# Fitting a minibinder to a DUF722 domain-containing protein

The surface our binder covered was mostly helical, with a stretch of leucine, isoleucine and valine between a pair of glutamates and a patch of aromatic and basic side chains. It belonged to a DUF722 domain-containing protein, and the sequence used may represent just one domain.

The target: MNLRAEYGYLIKALREYPFTKQVERRIEEIHCPVAKNGNDPNWWIRPQNFTKDPQVLTHLIQLECDPLLSKWRRQYKAITEMIEETDSVHWKIIKAVYIHNELTVEGALNRYGNGEKTYGYKNIIRPFFEKLEQKIDVIAANERINISFAEK

The starting binder, 68 residues long: SEEIVEAARKALERVKKNNDIDKGFLLLTYVIYLIRVLKLDEDVKRKLEEIKEEVERFLYERDYRRNQ

Folding the sequences together gives this model.
Amino acid sequence: MNLRAEYGYLIKALREYPFTKQVERRIEEIHCPVAKNGNDPNWWIRPQNFTKDPQVLTHLIQLECDPLLSKWRRQYKAITEMIEETDSVHWKIIKAVYIHNELTVEGALNRYGNGEKTYGYKNIIRPFFEKLEQKIDVIAANERINISFAEK
Amino acid sequence: SEEIVEAARKALERVKKNNDIDKGFLLLTYVIYLIRVLKLDEDVKRKLEEIKEEVERFLYERDYRRNQ
Repeated sequence: MNLRAEYGYLIKALREYPFTKQVERRIEEIHCPVAKNGNDPNWWIRPQNFTKDPQVLTHLIQLECDPLLSKWRRQYKAITEMIEETDSVHWKIIKAVYIHNELTVEGALNRYGNGEKTYGYKNIIRPFFEKLEQKIDVIAANERINISFAEK
Repeated sequence: SEEIVEAARKALERVKKNNDIDKGFLLLTYVIYLIRVLKLDEDVKRKLEEIKEEVERFLYERDYRRNQ
């Protein structure tokens, strides 16, 4: 199975990280229904804490609720954590191969590591993408738990 | 208008204190909207730009390896 085909959506996310361009474009496009929430440990970041102006409040709620902004927020958090948690040599390999397209996997392993291609795929590359996918899934699952908890 | 700046600044301090990446990203989206979409007094806009830069430093300077 081609890893680029299997994890293409994560490779795209890595290249778009930190999502600045996507966020700016999306903010100008947004309309969504107004959401309401009374009991929330995150009250300090809710739109209602920023303004009483109904029009501004509606737009901030739309930003908070937007599924694309929420997706990029999850991906941003997951990738930031991966960078912090991944061996610096392994991260250099991921960048060179999948973000910058500067080297083949074999070329990156020769430059930064000493493992052969099969070892690199099994022990560096596949575990990186599997862990990144798992982080995104865990973050999304935690969001669903928080939503259920707030629906009283 | 000063209420918006105060709320954003307090949120930034809480984001930094809690090291909350997710809420930092959310705060950035709000501040970009407030700066680019609303017609705000120039002084208020300038203060929000300063807060935006601080949020960006919090988010992007956490791991300089991304830039290498």

The binder's second helix made most of the contact, helped by its third helix and tail. Every structure here was modeled, and every outcome was predicted from those models rather than measured. Each step changed binder residues in the running best, and the changes were carried forward only if the variant scored above it.

## Tyrosine 33 to glutamate, arginine 62 to histidine

Tyr33 lay against the target's Ile27, His59, Leu60 and Leu63, hydrogen bonding to the histidine. Binder Arg62 touched target Thr80 and formed a salt bridge with Glu84.

The variant scored below the starting design and had no reliable placement on the target. A charge among those hydrocarbon side chains was probably costly, though losing the salt bridge may also have mattered.

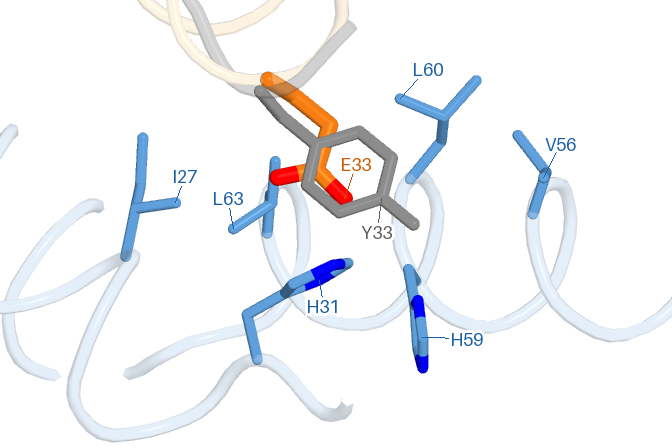
Tyrosine 33 to glutamate, with the old side chain gray, the new one orange, and target residues including Ile27, His59 and Leu63 blue. The close-ups each come from a single predicted structure, whose polar contacts are dashed; the discussion ignores those that don't recur across predictions.

## Isoleucine 32 to arginine, arginine 36 to histidine

On the second helix, Ile32 rested on target Glu24 and Ile27, while Arg36 paired with target Glu24 and Glu28.

This scored below the running best, and its position was uncertain. Histidine, short and mostly neutral, may have served those glutamates poorly, and arginine may have fitted badly against Ile27.

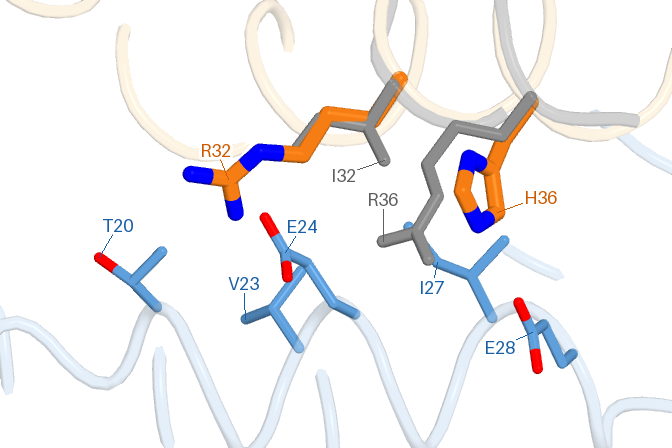
Isoleucine 32 to arginine and arginine 36 to histidine, overlaid on the earlier pose near target Glu24, Ile27 and Glu28.

## Alanine 8 to tryptophan, isoleucine 32 to methionine

Ala8, in the first helix, had no steady target contact; Ile32 met target Glu24 and Ile27.

The pair scored below the running best, with no convincing docking. Tryptophan might have crowded the binder's own fold, or flexible methionine might have fitted less snugly.

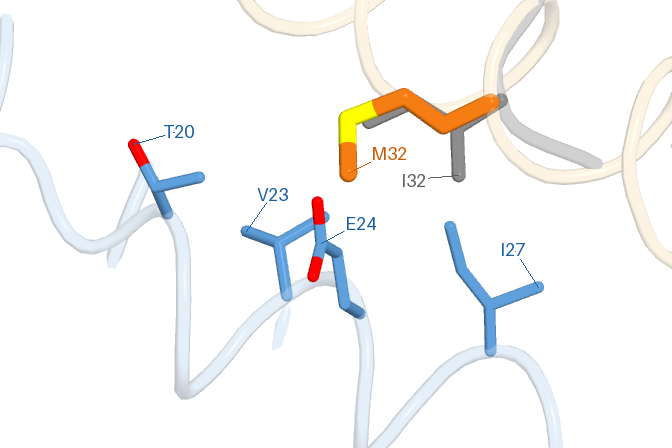
Isoleucine 32 to methionine, overlaid on the earlier pose near target Glu24 and Ile27.

## Isoleucine 32 to glutamate, aspartate 63 to tyrosine

Ile32 sat against target Glu24 and Ile27, and the tail's Asp63 grazed target Ile83.

The result scored below the running best and could not be placed with confidence. Repulsion between the new glutamate and target Glu24 was a plausible cause.

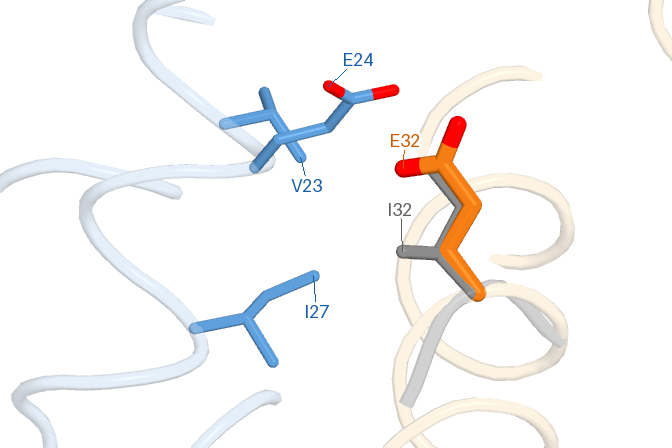
Isoleucine 32 to glutamate, overlaid on the earlier pose near target Val23, Glu24 and Ile27.

## Tyrosine 33 to phenylalanine, tyrosine 60 to histidine

Both tyrosines combined packing with a hydrogen bond: Tyr33 to target His59, and Tyr60, beside target Pro18, to Thr20.

Their replacement scored below the running best, leaving the pose unresolved. Phenylalanine kept the ring but not the hydroxyl, so the bond to His59 may have mattered, though the histidine could equally have been responsible.

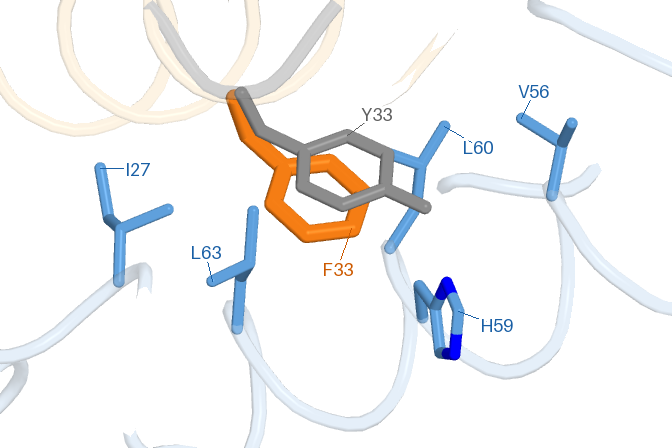
Tyrosine 33 to phenylalanine, overlaid on the earlier pose near target His59, Leu60 and Leu63.

## Phenylalanine 25 to tyrosine, tyrosine 30 to serine

On the second helix, Phe25 nestled among target Val23, Trp72, Arg73 and Tyr76, and Tyr30 covered target Leu60 and Leu63.

This scored about level with the running best, but in a different pose. Tyr25 met target Phe19, Gln22 and Arg26, while Ser30 hydrogen bonded to target Trp44 and the backbone of Pro41. The tie therefore said little about what the original site tolerated.

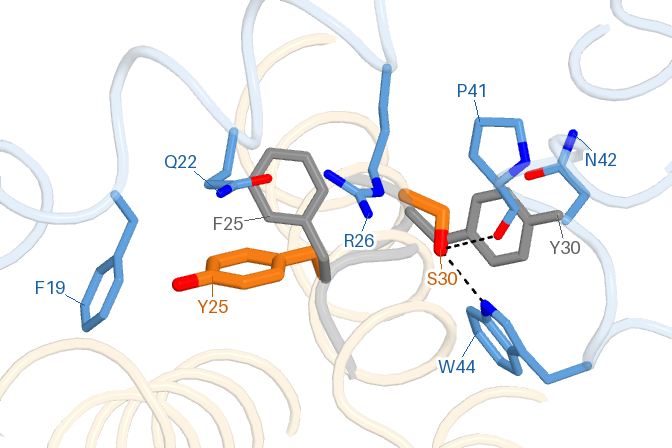
Phenylalanine 25 to tyrosine and tyrosine 30 to serine near target Phe19, Pro41 and Trp44, with the old binder overlaid on the new pose.

## Alanine 8 to aspartate, leucine 34 to methionine

Ala8 had no lasting partner on the target, and Leu34, on the second helix, only brushed target Val56.

The design scored below the running best and lacked a dependable pose. Interface contacts did not explain this; aspartate may have destabilized the first helix.

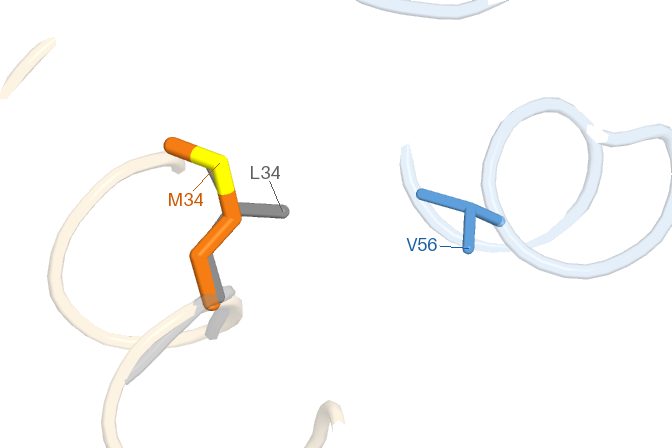
Leucine 34 to methionine, overlaid on the earlier pose near target Val56.

## Isoleucine 32 to glutamine, leucine 38 to phenylalanine

Ile32 touched target Glu24 and Ile27, while Leu38, in the following loop, leaned on target Val56.

Together the changes scored below the running best, with no clear placement. Glutamine may have weakened the nonpolar contact, or phenylalanine may have been too bulky.

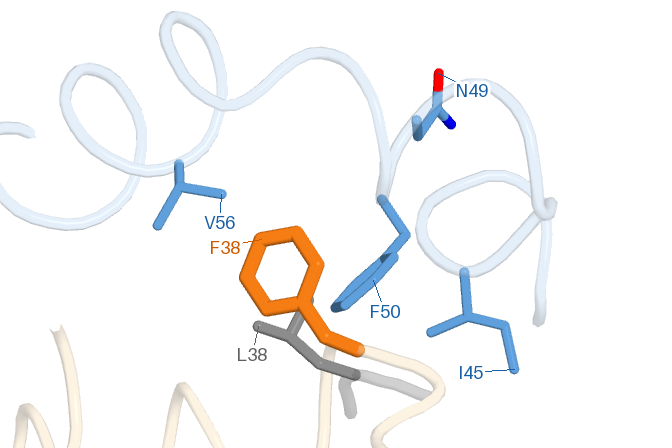
Leucine 38 to phenylalanine near target Ile45, Phe50 and Val56.

## Arginine 36 to tryptophan, leucine 59 to glutamate

Arg36 bridged to target Glu24 and Glu28. Leu59, in the third helix, lay on target Tyr76 and made a backbone hydrogen bond to it.

The variant scored roughly even with the running best. Trp36 hardly reached the glutamates, but Glu59 hydrogen bonded to target Tyr17 and Tyr76. Binder Lys52 paired with target Glu24, and binder Glu56 replaced Tyr60 in bonding to target Thr20. Gains and losses apparently balanced.

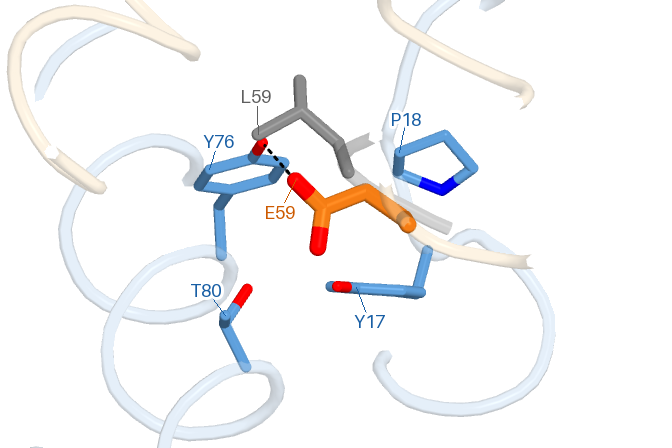
Leucine 59 to glutamate near target Tyr17 and Tyr76, with the old binder overlaid on the new pose.

## Isoleucine 21 to valine, phenylalanine 25 to isoleucine

Ile21, early in the second helix, contacted target Tyr76, Lys77 and Thr80. One turn along, Phe25 sat among target Val23, Trp72, Arg73 and Tyr76.

This pair scored below the running best, and no trustworthy pose emerged. The smaller side chains probably left the surface around Tyr76 underfilled.

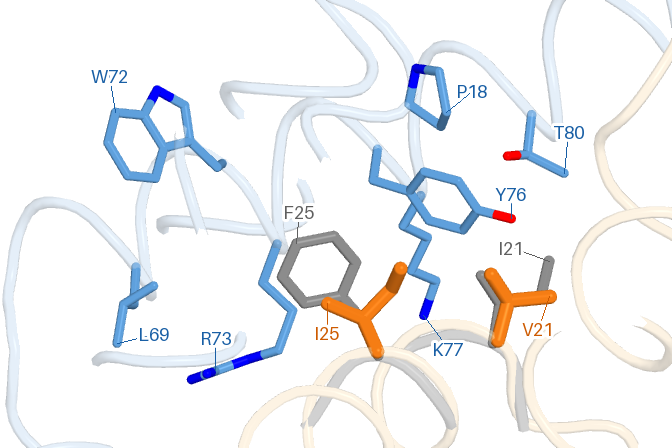
Isoleucine 21 to valine and phenylalanine 25 to isoleucine, overlaid on the earlier pose near target Trp72, Tyr76 and Thr80.

## Isoleucine 32 to tyrosine, arginine 66 to glutamine

Ile32 adjoined target Glu24 and Ile27, and the tail's Arg66 lay against target Tyr17 and Ile83.

The design scored below the running best, its docking uncertain. Every replacement of Ile32 had now fared this way, suggesting a preference for its compact, branched shape, although none was tested alone.

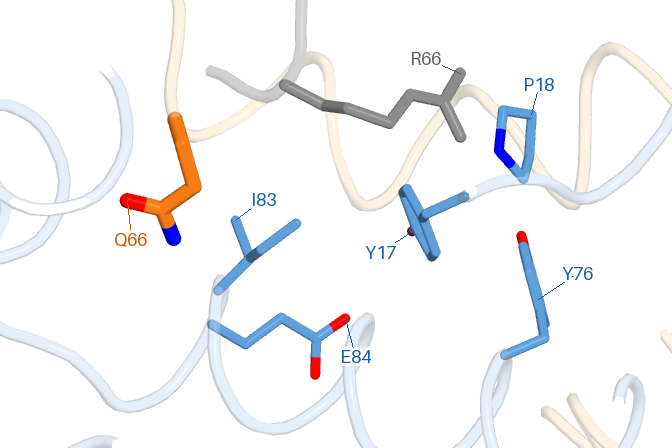
Arginine 66 to glutamine, overlaid on the earlier pose near target Tyr17 and Ile83.

## Tyrosine 60 to tryptophan, arginine 65 to glutamine

Tyr60 touched target Pro18 and bonded to Thr20; further along the tail, Arg65 skimmed target Ile83 and Glu84.

These changes scored on a par with the running best, still the starting design. Trp60 kept the proline contact without the hydrogen bond, Gln65 had no steady contact, and binder Thr29 gained target Ile27 and Leu63. Another large aromatic ring seemed acceptable at position 60.

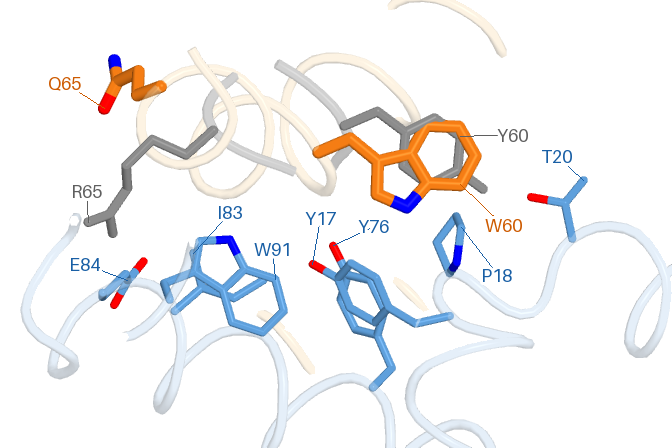
Tyrosine 60 to tryptophan and arginine 65 to glutamine near target Pro18, Thr20 and Ile83.

## Aspartate 22 to glutamate, glutamate 61 to alanine

Asp22, on the second helix, touched target Lys77 and sat near the like charge of target Glu143. The tail's Glu61 had no steady contact.

The variant scored above the running best and took its place. Glu22 reached target Arg73 as well as Lys77, though Glu143 remained close, and binder Thr29 gained target Ile27, Leu63 and Leu69. The longer acid may have suited the basic patch, but the alanine's share could not be separated.

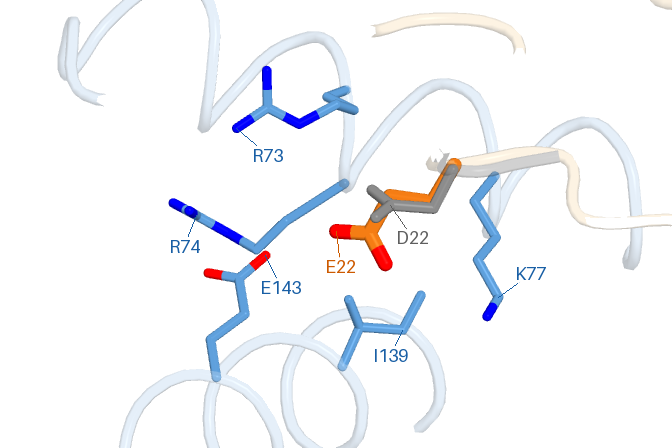
Aspartate 22 to glutamate near target Arg73, Lys77 and Glu143.

## Leucine 26 to isoleucine, leucine 34 to phenylalanine

In the new running best, Leu26 touched target Ile45, Glu64 and Arg73, while Leu34 grazed target Val56.

This scored about the same and was set aside. Ile26 lost target Glu64, while Phe34 reached target Phe50 and Leu60. Elsewhere the binder gained contacts with target Trp43 and Glu24, but its Ile21 and Thr29 lost some packing, perhaps cancelling any benefit.

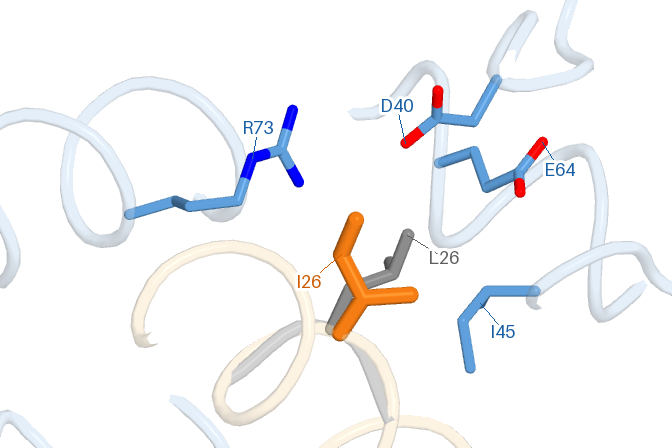
Leucine 26 to isoleucine near target Ile45, Glu64 and Arg73.

## Leucine 26 to asparagine, leucine 59 to methionine

Leu26 lay among target Ile45, Glu64 and Arg73, and Leu59 held target Tyr76 through packing and a backbone hydrogen bond.

The pair scored above the running best and was carried forward. In a shifted pose, Asn26 hydrogen bonded to target Arg73, and binder Tyr30 to target Glu64. Met59 kept the Tyr76 contacts and added a backbone bond to target Tyr17. Binder Lys52 paired with target Glu24, though some packing on target Ile27 and Leu69 was lost. A polar residue plausibly suited position 26's charged neighbors, but either change could have driven the gain.

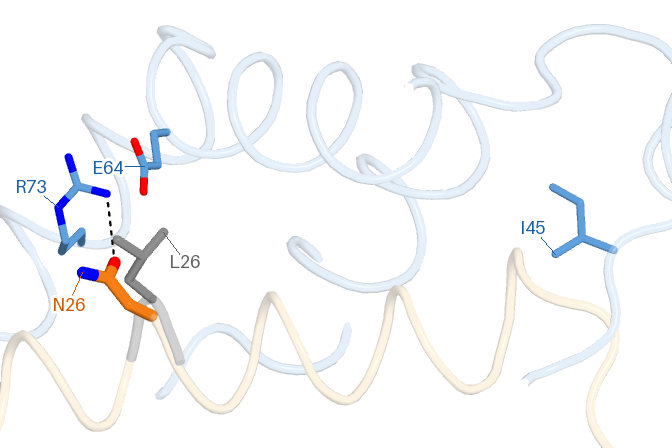
Leucine 26 to asparagine near target Ile45, Glu64 and Arg73.

## Isoleucine 4 to tyrosine, asparagine 67 to alanine

Ile4, in the first helix, just brushed target Phe50, and the tail's Asn67 had no steady contact.

This design scored far above the running best and replaced it. Yet Tyr4 only grazed target Asp53 and Val56, and Ala67 found no lasting partner. Binder Glu56 traded its proximity to target Glu24 for a hydrogen bond to Thr20, while binder Arg36 and Tyr60 gained packing on target Glu24 and Tyr17, respectively. The changed residues' own contacts did not explain so large a gain; the effect may have been indirect.

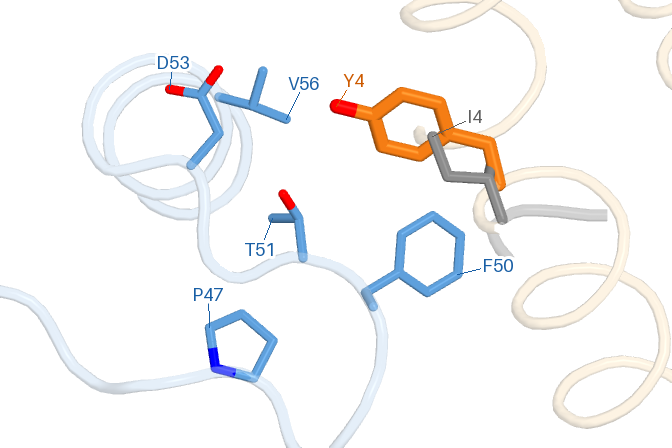
Isoleucine 4 to tyrosine near target Phe50, Asp53 and Val56.

## Isoleucine 21 to valine, aspartate 63 to proline

Ile21 rested on target Tyr76, Lys77 and Thr80. Binder Asp63 by now made backbone hydrogen bonds to target Trp91 and Lys95.

The variant scored below the running best. Val21 no longer reached Thr80, Pro63 made no steady contact, and binder Glu56 lost its bond to target Thr20. Shortening one side chain and constraining the tail could each have contributed.

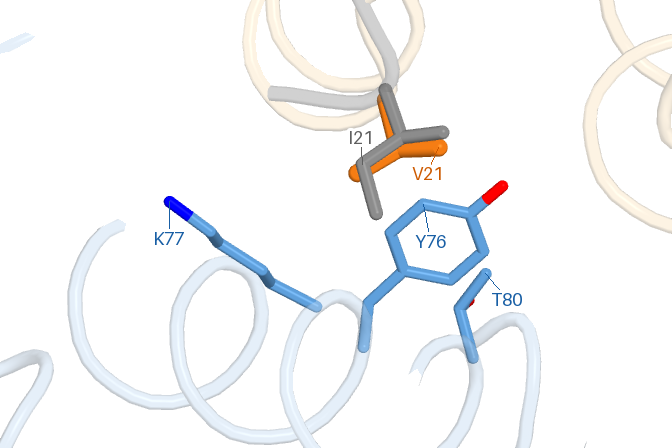
Isoleucine 21 to valine near target Tyr76, Lys77 and Thr80.

## What the predictions favored

The best design overall scored far above the start. It carried isoleucine 4 to tyrosine, aspartate 22 to glutamate, leucine 26 to asparagine, leucine 59 to methionine, glutamate 61 to alanine and asparagine 67 to alanine, and its interface was predicted with confidence.

Its sequence: SEEYVEAARKALERVKKNNDIEKGFNLLTYVIYLIRVLKLDEDVKRKLEEIKEEVERFMYARDYRRAQ

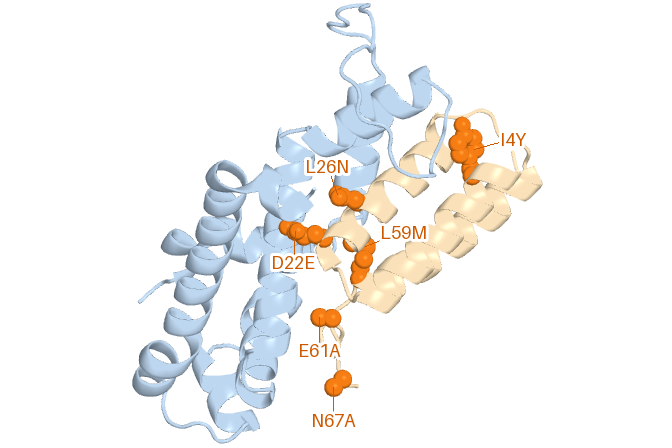
The whole final complex, with the target pale blue, the binder pale orange and side chains that differ from the start as orange spheres.

The predictions favored a hydrophobic core along the binder's second helix: Ile21 and aromatic Phe25 against target Tyr76, branched Ile32 against target Val23 and Ile27, and Tyr30 and Tyr33 against target Leu60, hydrogen bonding to Glu64 and His59.

Around that core, they favored complementary polar groups: an acid at binder position 22 for target Lys77, an amide at 26 for target Arg73, and bases at 36 and 52 for the target's Glu24 and Glu28 patch. Binder Met59, an aromatic ring at 60 and a tail including Tyr64 extended the interface over target Tyr17, Pro18 and Trp91. Binder Tyr4 and Ala67 were favored as a pair, for unclear reasons.

Because the changes came in pairs, the warnings remained inferences. The predictions leaned against shrinking binder positions 21 and 25, replacing Ile32 or Tyr33, putting bulk or charge at position 8, and placing proline at 63.